The target is a winged helix DNA-binding protein from Sphingomonas, and the binder is an antibody Fv made of a heavy and a light variable domain.

Target sequence: MASELRLVSAQWSILLDLFISAFERRAVPTGDACLASSAPHSTALRHVIFLMEAGYVTRLPDPEDARRTLVGLTPKGLDFVGGCLQAEFDALKAALAGRID

Starting antibody, heavy chain then light chain: VH: EVQLQESGPSLVKPSQTLSLTCSVTGDSISSHLWSWIRKFPGNKLEYMGYIVFPDLTRYHPSLKSRISITRDTSKNQYYLQLNSVTTEDTATYYCARGFLEYWGQGTSVTVSS VL: DIVLTQSPATLSVTPGDSVSLSCRASQSVNKNLHWYQQKSHESPRLLIKYASTLESGIPSRFSGSGSGTDFTLSINSVETEDFGMYFCQQSGGSPITFGGGTKLEIK

A model of the two together, with the target as the first chain:
Amino acid sequence: MASELRLVSAQWSILLDLFISAFERRAVPTGDACLASSAPHSTALRHVIFLMEAGYVTRLPDPEDARRTLVGLTPKGLDFVGGCLQAEFDALKAALAGRID
Amino acid sequence: EVQLQESGPSLVKPSQTLSLTCSVTGDSISSHLWSWIRKFPGNKLEYMGYIVFPDLTRYHPSLKSRISITRDTSKNQYYLQLNSVTTEDTATYYCARGFLEYWGQGTSVTVSS
Amino acid sequence: DIVLTQSPATLSVTPGDSVSLSCRASQSVNKNLHWYQQKSHESPRLLIKYASTLESGIPSRFSGSGSGTDFTLSINSVETEDFGMYFCQQSGGSPITFGGGTKLEIK
């Protein structure tokens, strides 16, 4: 049984940016992922490392520059963020339907 | 009791499109990540790709020009299309949830003249 | 692609033996390594997820260990129903890949 991940807002911002980037097919260098958190760089980097260790984020090779590392969501990360967004979407639909009165 | 069941043709001619359906019961396909995997003769497994909310797809790079994964949430089904097949596409095809815990029974597909 | 090399290719044992199966990744996948069992004419069955987490319903004689590039599936006191193919699979890199498998067979 997979445990639900408890996140601070900075970690969620990183995950969400990576999810949107996957949908847009946009490559994300590690530094850009850190910027999504709005935290100081060293703190943001620790969040990225934590997400990698938790299995949500992975390093990807950069086909354009072998010295540079890109980051992206693992299937676990995509499933987690996608599930959260789907749940929010369903809750919004239910709230709007209840206001039709 | 999540169950997945593959359906589609067992024989396809070279250059045609292979189309498979995965029917899901016991869970909604609007949630989770849904995958296609195939097993070649000789026990080699290949992860073909997946679809996840809101229709984000990822494909194995070797298949990217020929593969399409789609879903129909109203029918609780998702689909594989593989264009321009050759005999090297002969395999048992599986659908799976999250690629981790639930697999279909598999459907054998032969590509032959 | 991240190559997963499983060894040995075949492992012949007597029921009651304890065994270890190896999976080595060509680059680090952290803990994103999973183990499956597949018996003849059946679909793969998830045994271990994320290197060491036992899937619900899997007997406790199965365990997994490792991180990074070197992973081990252990079966304590093999039972007759354990014979079949074992695959590792990584989800730490793109594309997702499987190992070539280890056949566990009766001696």

Every structure here is computed, and each edit's effect on binding is judged in silico, by how a model rates the modelled interface, so nothing below has been measured. Residues are numbered sequentially along each chain, not by an antibody numbering scheme.

The first step is light Gly93Ile, in CDR-L3. In the starting design this glycine only grazes the target's Thr58, on a strand. Judged against the best design so far, which is still the start, Gly93Ile is predicted to confer essentially no change in binding to the target. The isoleucine grazes Thr58 and Arg59, and heavy Val52 now rests on the target's Leu78. The added bulk probably finds too little surface to matter. The starting design is kept.

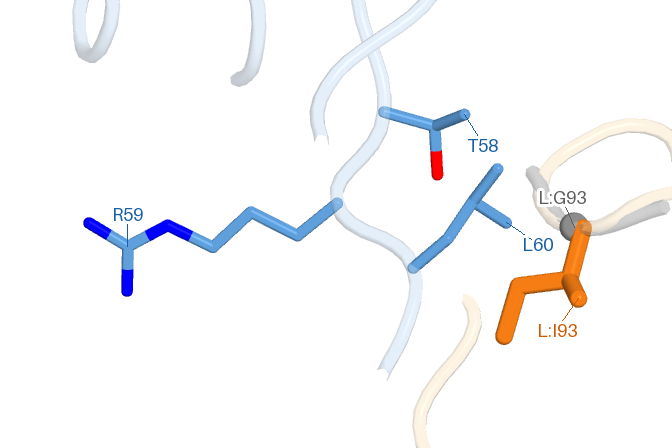
Light Gly93Ile beside the target's Thr58, Arg59 and Leu60, with the old side chain in gray, the new one in orange and the target's residues in blue. Each close-up shows one of several predicted models, with close polar atoms joined by dashes; the text follows the consensus of the predictions, so the two can differ.

The next step is heavy Pro54Ile, in CDR-H2. The proline sits against Phe19 and Phe23, two aromatic residues on a target helix. The Pro54Ile mutant should bind the target far less avidly than the best design so far, by the model's prediction. The model no longer settles on a placement it trusts, so there are no new contacts to read. Isoleucine is also hydrophobic, so lost greasiness is an unlikely cause; proline's rigidity may be what counts. The edit is dropped.

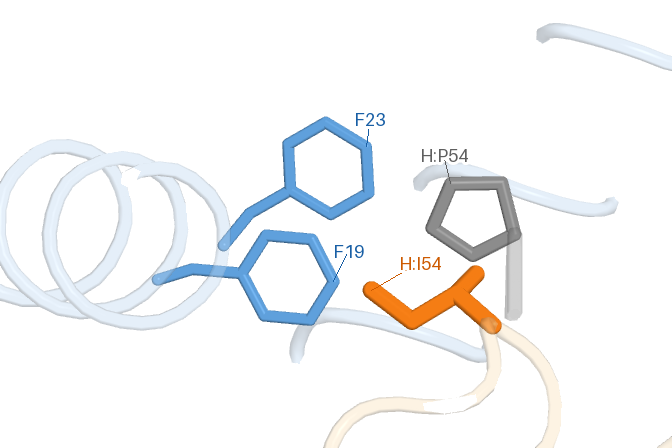
Heavy Pro54Ile, facing the target's Phe19 and Phe23.

Now heavy Ser31Phe, in CDR-H1. The serine does little more than brush Gln86, on a target helix. Here is the call for Ser31Phe: predicted binding is up. The phenylalanine lies against Gly83, Gln86 and Ala87. Nearby, heavy Ser30 gains contact with Gln86, and heavy Val52 and Leu56 both reach Leu78. A likely reason is that a large aromatic ring covers helix surface that a small polar side chain leaves open. This edit is carried forward, and heavy Phe31 is part of the best design so far.

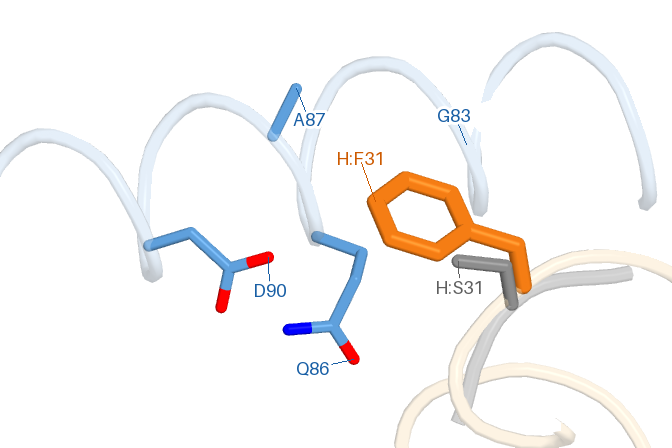
Heavy Ser31Phe over the target's Gly83, Gln86, Ala87 and Asp90.

The fourth step is light Ser94Ile, in CDR-L3, where the serine makes slight contact with Leu60 on a target strand. Judged against the best design so far, Ser94Ile is predicted to confer diminished binding to the target. The isoleucine touches Leu60 and Leu73, but only lightly. A hydrophobic side chain near two leucines sounds favorable, and the contacts don't explain the drop. The serine stays.

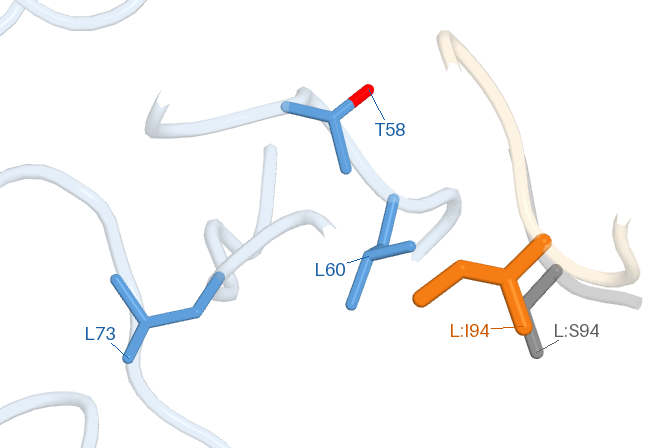
Light Ser94Ile near the target's Thr58, Leu60 and Leu73.

Three edits come together next: heavy Trp34Arg in CDR-H1, heavy Gly98Ser in CDR-H3 and, again, light Ser94Ile. Neither Trp34 nor Gly98 has a lasting contact with the target, and Ser94 still only skims Leu60. The triple mutant should bind the target more avidly than the best design so far, the model predicts. Ser98 now hydrogen-bonds to the target's Asp79, while Arg34 and Ile94 hold no steady contact. Heavy Phe53 gains Phe89, but heavy Val52 and Leu56 lose Leu78. The new polar link to an acidic residue may contribute, though the three edits are not separated. All three are carried forward.

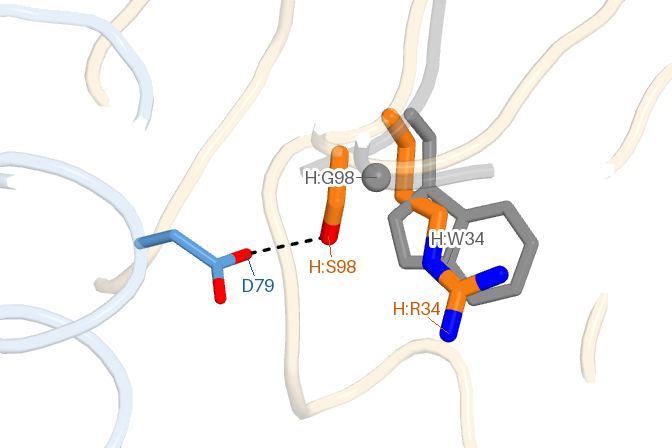
Heavy Gly98Ser and Trp34Arg, with the target's Asp79.

The sixth step returns to heavy position 31 with Phe31Gln. The phenylalanine covers Gly83, Gln86 and Ala87 on the target. Here is the call for Phe31Gln: predicted binding is down. The glutamine keeps no steady contact with the target, although heavy Leu33 now packs against Asp79. Glutamine is polar and has no ring, so it probably cannot replace the hydrophobic cover. Phe31 stays.

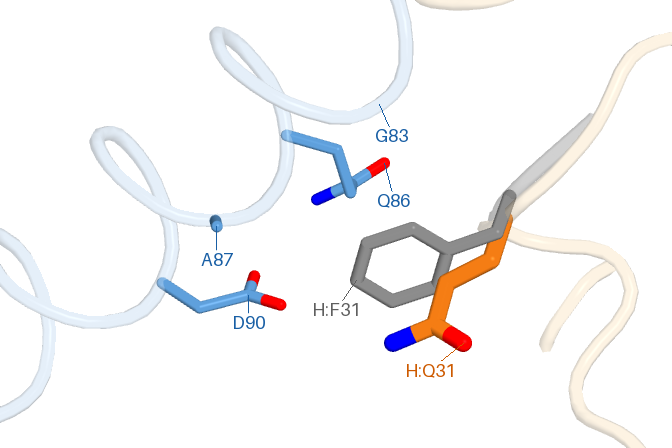
Heavy Phe31Gln, with the target's Gly83, Gln86, Ala87 and Asp90.

Next come heavy Arg58Tyr, in CDR-H2, and light Ser91Glu, in CDR-L3. Arg58 sits close to the target's Arg25, positive charge facing positive charge, and Ser91 rests on Pro75. Judged against the best design so far, the pair is predicted to confer improved binding to the target. Tyr58 has no steady contact, and Glu91 still rests on Pro75. Heavy Phe99 gains Asp79, while light Ile96 loses Pro75. One possibility is that Glu91 places a negative charge near the target's basic Lys76, but this step cannot divide the gain between the two edits. Both are carried forward.

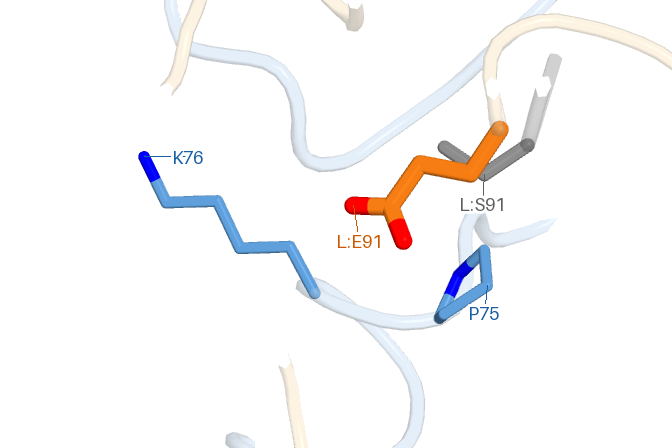
Light Ser91Glu beside the target's Pro75 and Lys76.

The eighth step pairs heavy Phe31Gly with light Glu91Ser. Phe31 covers Gly83, Gln86 and Ala87; Glu91 rests on Pro75. The double mutant should bind the target far less avidly than the best design so far, according to the prediction. Gly31 barely reaches Gly83 and Gln86, and Ser91 only skims Thr74 and Pro75. Heavy Pro54 also loses Phe19, while heavy Leu33 gains Leu78 and light Ile96 regains Pro75. Losing the aromatic side chain probably accounts for part of the drop, since Phe31Gln alone also weakened predicted binding, but the share due to Glu91Ser is unknown. Neither edit is kept.

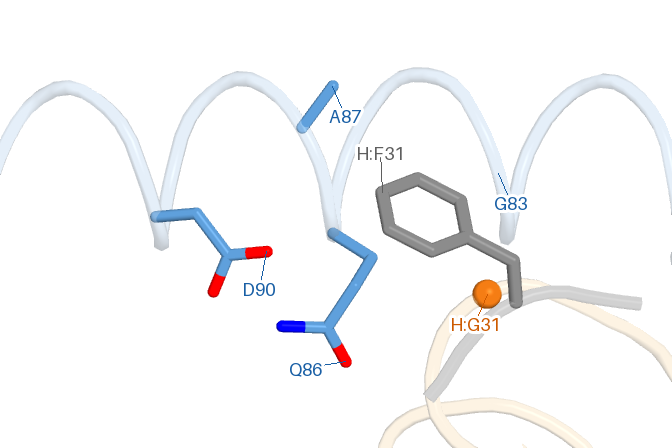
Heavy Phe31Gly at the target's Gly83, Gln86, Ala87 and Asp90.

Heavy Phe53Ala, in CDR-H2, follows. The phenylalanine packs against Gly82, Leu85, Gln86 and Phe89 of the target. Here is the call for Phe53Ala: predicted binding is down. The alanine makes only passing contact with Phe19 and Gln86, and heavy His32 loses a hydrogen bond to Asp79. Alanine is likely too small to fill the space that the ring occupied. Phe53 stays.

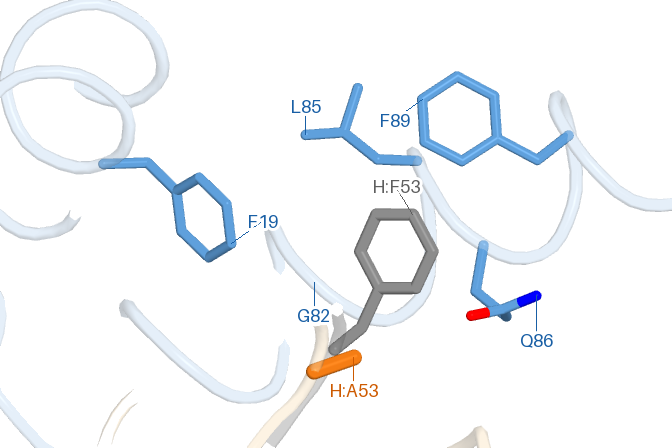
Heavy Phe53Ala, with the target's Phe19, Gly82, Leu85, Gln86 and Phe89.

The tenth step is light Pro95Tyr, in CDR-L3, at a position with no steady target contact. Judged against the best design so far, Pro95Tyr is predicted to confer improved binding to the target. The tyrosine makes no steady contact either; the changes are elsewhere. Heavy Tyr58 now packs on Leu78, and the side chains of light Asn30 and Glu91 hydrogen-bond to the target's backbone at Met52 and Lys76, respectively. Heavy His32 loses its bond to Asp79. Any benefit is presumably indirect, and the contacts don't show how it arises. The edit is carried forward.

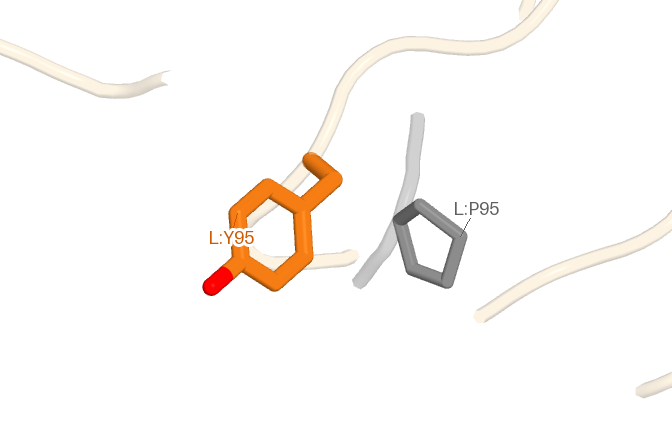
Light Pro95Tyr, with no target residue close enough to be drawn.

At heavy position 33, in CDR-H1, the edit is Leu33Phe. The leucine packs against Pro75 and Asp79 on the target. The Leu33Phe mutant should bind the target less avidly than the best design so far, in the model's estimate. The phenylalanine keeps both contacts and even adds a hydrogen bond from its backbone to Asp79, so the contacts don't account for the loss. The larger ring may simply fit less well. Leu33 stays.

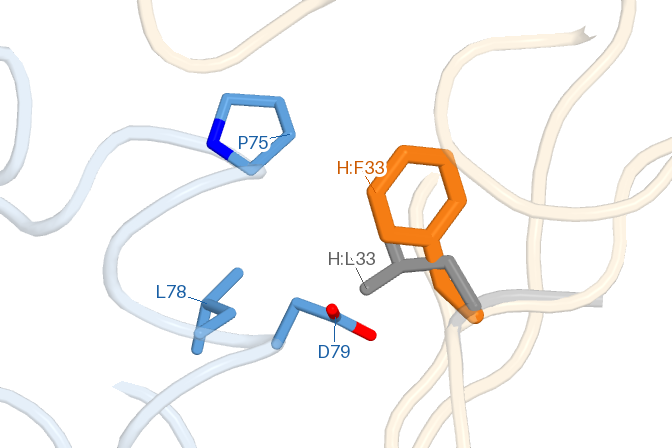
Heavy Leu33Phe against the target's Pro75, Leu78 and Asp79.

Light position 93 comes up again with Gly93Ala. The glycine lightly touches Thr58, Thr74 and Pro75. Here is the call for Gly93Ala: predicted binding is flat, or very nearly so. The alanine has the same three light contacts, which fits an edit that adds only one small methyl group. The glycine is kept.

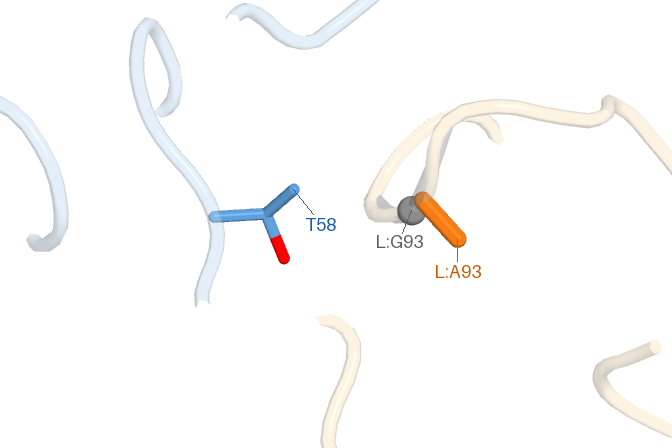
Light Gly93Ala near the target's Thr58.

Three light-chain edits now arrive together: Asn32Tyr in CDR-L1, Tyr50Asn in CDR-L2 and Glu91Pro in CDR-L3. Asn32 packs on Gly55 and bonds to its backbone, Tyr50 packs on Lys76, and Glu91 packs on Pro75 and bonds to the backbone of Lys76. Judged against the best design so far, the trio is predicted to confer diminished binding to the target. Tyr32 finds new contacts across Glu53, Ala54 and Gly55, but Asn50 has no steady contact and Pro91 only grazes Thr74 and Pro75. Heavy Tyr58 loses Leu78, and light Asn30 loses its bond at Met52. The weaker hold around Lys76 may be the cause, though no single edit can be blamed. None is kept.

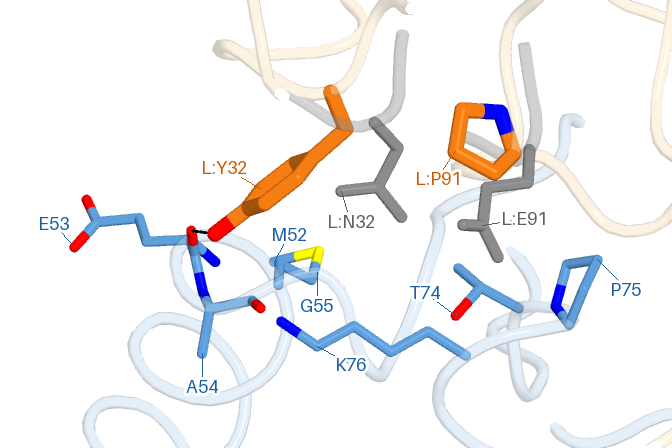
Light Asn32Tyr and Glu91Pro, with target residues Met52 to Gly55 and Thr74 to Lys76.

Next, heavy Ser30Ile in CDR-H1 is paired with light Asn30Ser in CDR-L1. Heavy Ser30 packs on Gln86; light Asn30 packs on Glu53 and bonds to the backbone of Met52 and Glu53. The double mutant should bind the target less avidly than the best design so far, by prediction. Heavy Ile30 still packs on Gln86, but light Ser30 keeps only the bond at Glu53. Heavy Phe31 also loses Gly83, and light Ile94 loses Thr58. The shorter serine may reach less of the target, but the pair is not separated. Both edits are dropped.

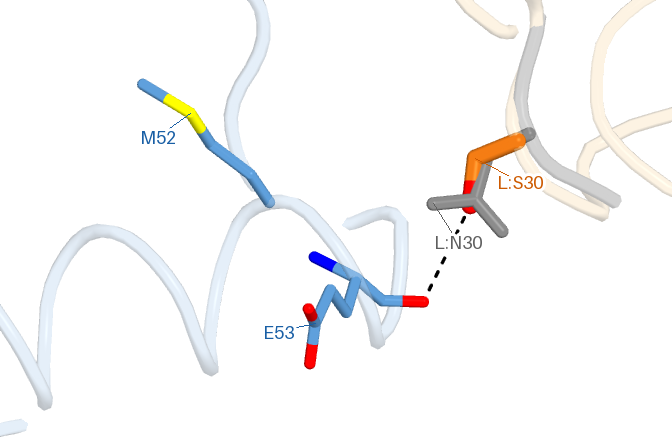
Light Asn30Ser by the target's Met52 and Glu53.

The fifteenth step is light Asn32Glu. The asparagine packs on Gly55 and hydrogen-bonds to its backbone. Here is the call for Asn32Glu: predicted binding is about flat. The glutamate still packs on Gly55 and forms a salt bridge with Lys76, but the bond to Gly55 is gone, as is light Glu91's bond to the backbone of Lys76. The gain in charge pairing may be offset by these losses. Asn32 stays.

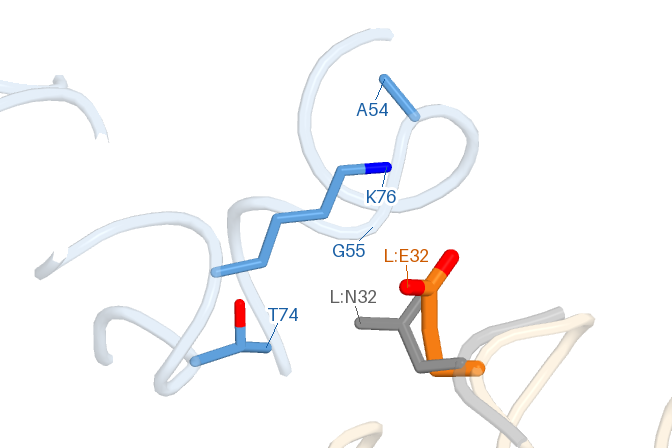
Light Asn32Glu among the target's Ala54, Gly55, Thr74 and Lys76.

Heavy Tyr58Arg puts arginine back at a position where tyrosine now packs on Leu78. Judged against the best design so far, Tyr58Arg is predicted to confer almost no change in binding to the target. The arginine also packs on Leu78, and its side chain bonds to the backbone of Leu73. Heavy Phe53 gains Phe89 and heavy Leu56 gains Leu78. These contacts may make up for the positive charge near Arg25. Tyr58 is kept.

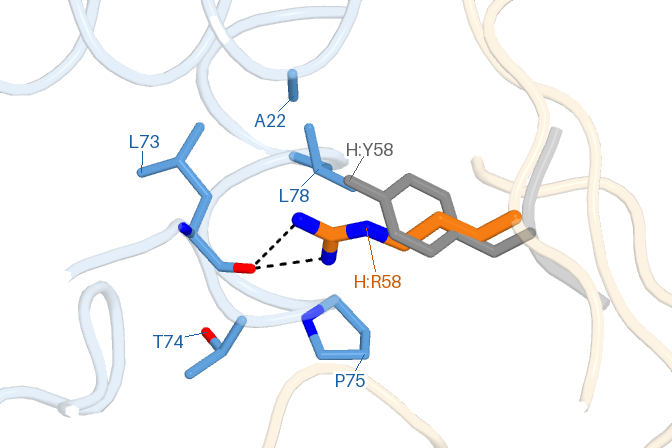
Heavy Tyr58Arg, with the target's Ala22, Leu73, Thr74, Pro75 and Leu78.

Light Asn30His comes next. The asparagine packs on Glu53 and bonds to the backbone of Met52 and Glu53. The Asn30His mutant should bind the target about as the best design so far does, the model predicts. The histidine loses both hydrogen bonds but packs on Met52 as well as Glu53. Wider packing by the ring plausibly makes up for the lost polar contacts. Asn30 stays.

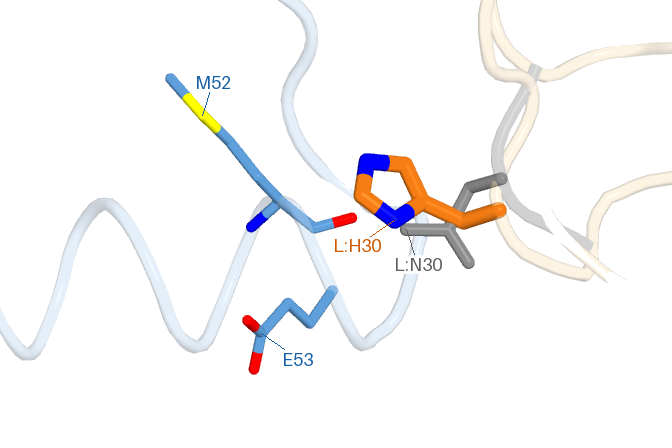
Light Asn30His over the target's Met52 and Glu53.

Another triple edit joins heavy Leu33Val, heavy Phe53Leu and light Gly92Gln, the last in CDR-L3. Leu33 packs on Pro75 and Asp79, Phe53 on Gly82, Leu85 and Gln86, and the backbone of Gly92 hydrogen-bonds to Thr58. Here is the call for the trio: predicted binding is far down. Val33 shifts to Leu78 and Asp79, and Leu53 to Phe19 and Phe23. Gln92 keeps the Thr58 bond and adds one to the backbone of Met52. Even so, heavy Ser30 loses Gln86 and heavy Phe31 loses Ala87. The smaller side chains at 33 and 53 may no longer fill their sites, though the edits are not separated. None is kept.

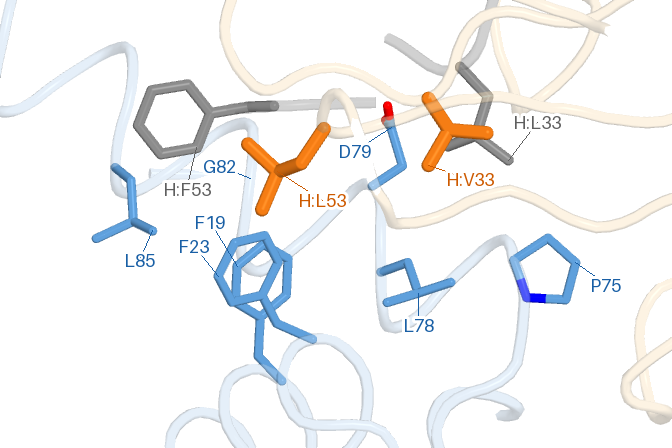
Heavy Leu33Val and Phe53Leu, with the target's Phe19, Phe23, Pro75, Leu78, Asp79, Gly82 and Leu85.

That was the last step, so the overall best is the design that gained light Pro95Tyr. It also carries heavy Ser31Phe, Trp34Arg, Arg58Tyr and Gly98Ser, and light Ser91Glu and Ser94Ile. It is predicted to bind far better than the start, though whether it binds at all is unknown.

Final antibody, heavy chain then light chain: VH: EVQLQESGPSLVKPSQTLSLTCSVTGDSISFHLRSWIRKFPGNKLEYMGYIVFPDLTYYHPSLKSRISITRDTSKNQYYLQLNSVTTEDTATYYCARSFLEYWGQGTSVTVSS VL: DIVLTQSPATLSVTPGDSVSLSCRASQSVNKNLHWYQQKSHESPRLLIKYASTLESGIPSRFSGSGSGTDFTLSINSVETEDFGMYFCQQEGGIYITFGGGTKLEIK

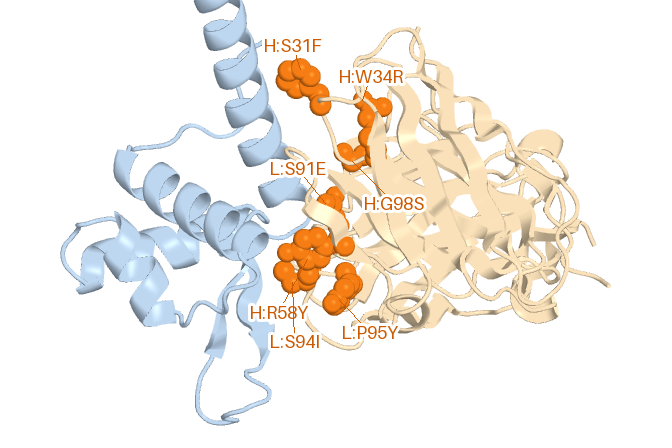
The whole final complex, with the target in pale blue, the binder in pale orange and the side chains that differ from the start as orange spheres.

What this target wants, as far as the predictions go, is a heavy chain that lays hydrophobic side chains along its helices. Position 31 favors a large aromatic: phenylalanine beats serine and glutamine, and glycine fares badly in a pair. Position 53 also favors phenylalanine over alanine, with leucine doing poorly in a trio. Position 54 favors proline, and 33 favors leucine over the larger phenylalanine. Position 58 accepts tyrosine or arginine. Serine at 98 offers Asp79 a hydrogen bond, but its own value is untested.

The light chain mostly adds polar contacts. Positions 30 and 32 suit asparagine, with histidine and glutamate respectively about as good. Glutamate at 91 bonds near Lys76 and belongs to the best design, but it was never tested alone. Position 93 is indifferent to glycine, alanine or isoleucine. Isoleucine at 94 depends on context: it hurts alone, yet sits in a winning trio and in the final design, where it packs on Thr58, Leu60 and Gly72. Tyrosine at 95 helps without touching the target.

The predictions advise against shrinking the aromatic residues at heavy 31 and 53, or replacing the proline at heavy 54. They also warn that an added contact does not guarantee a gain.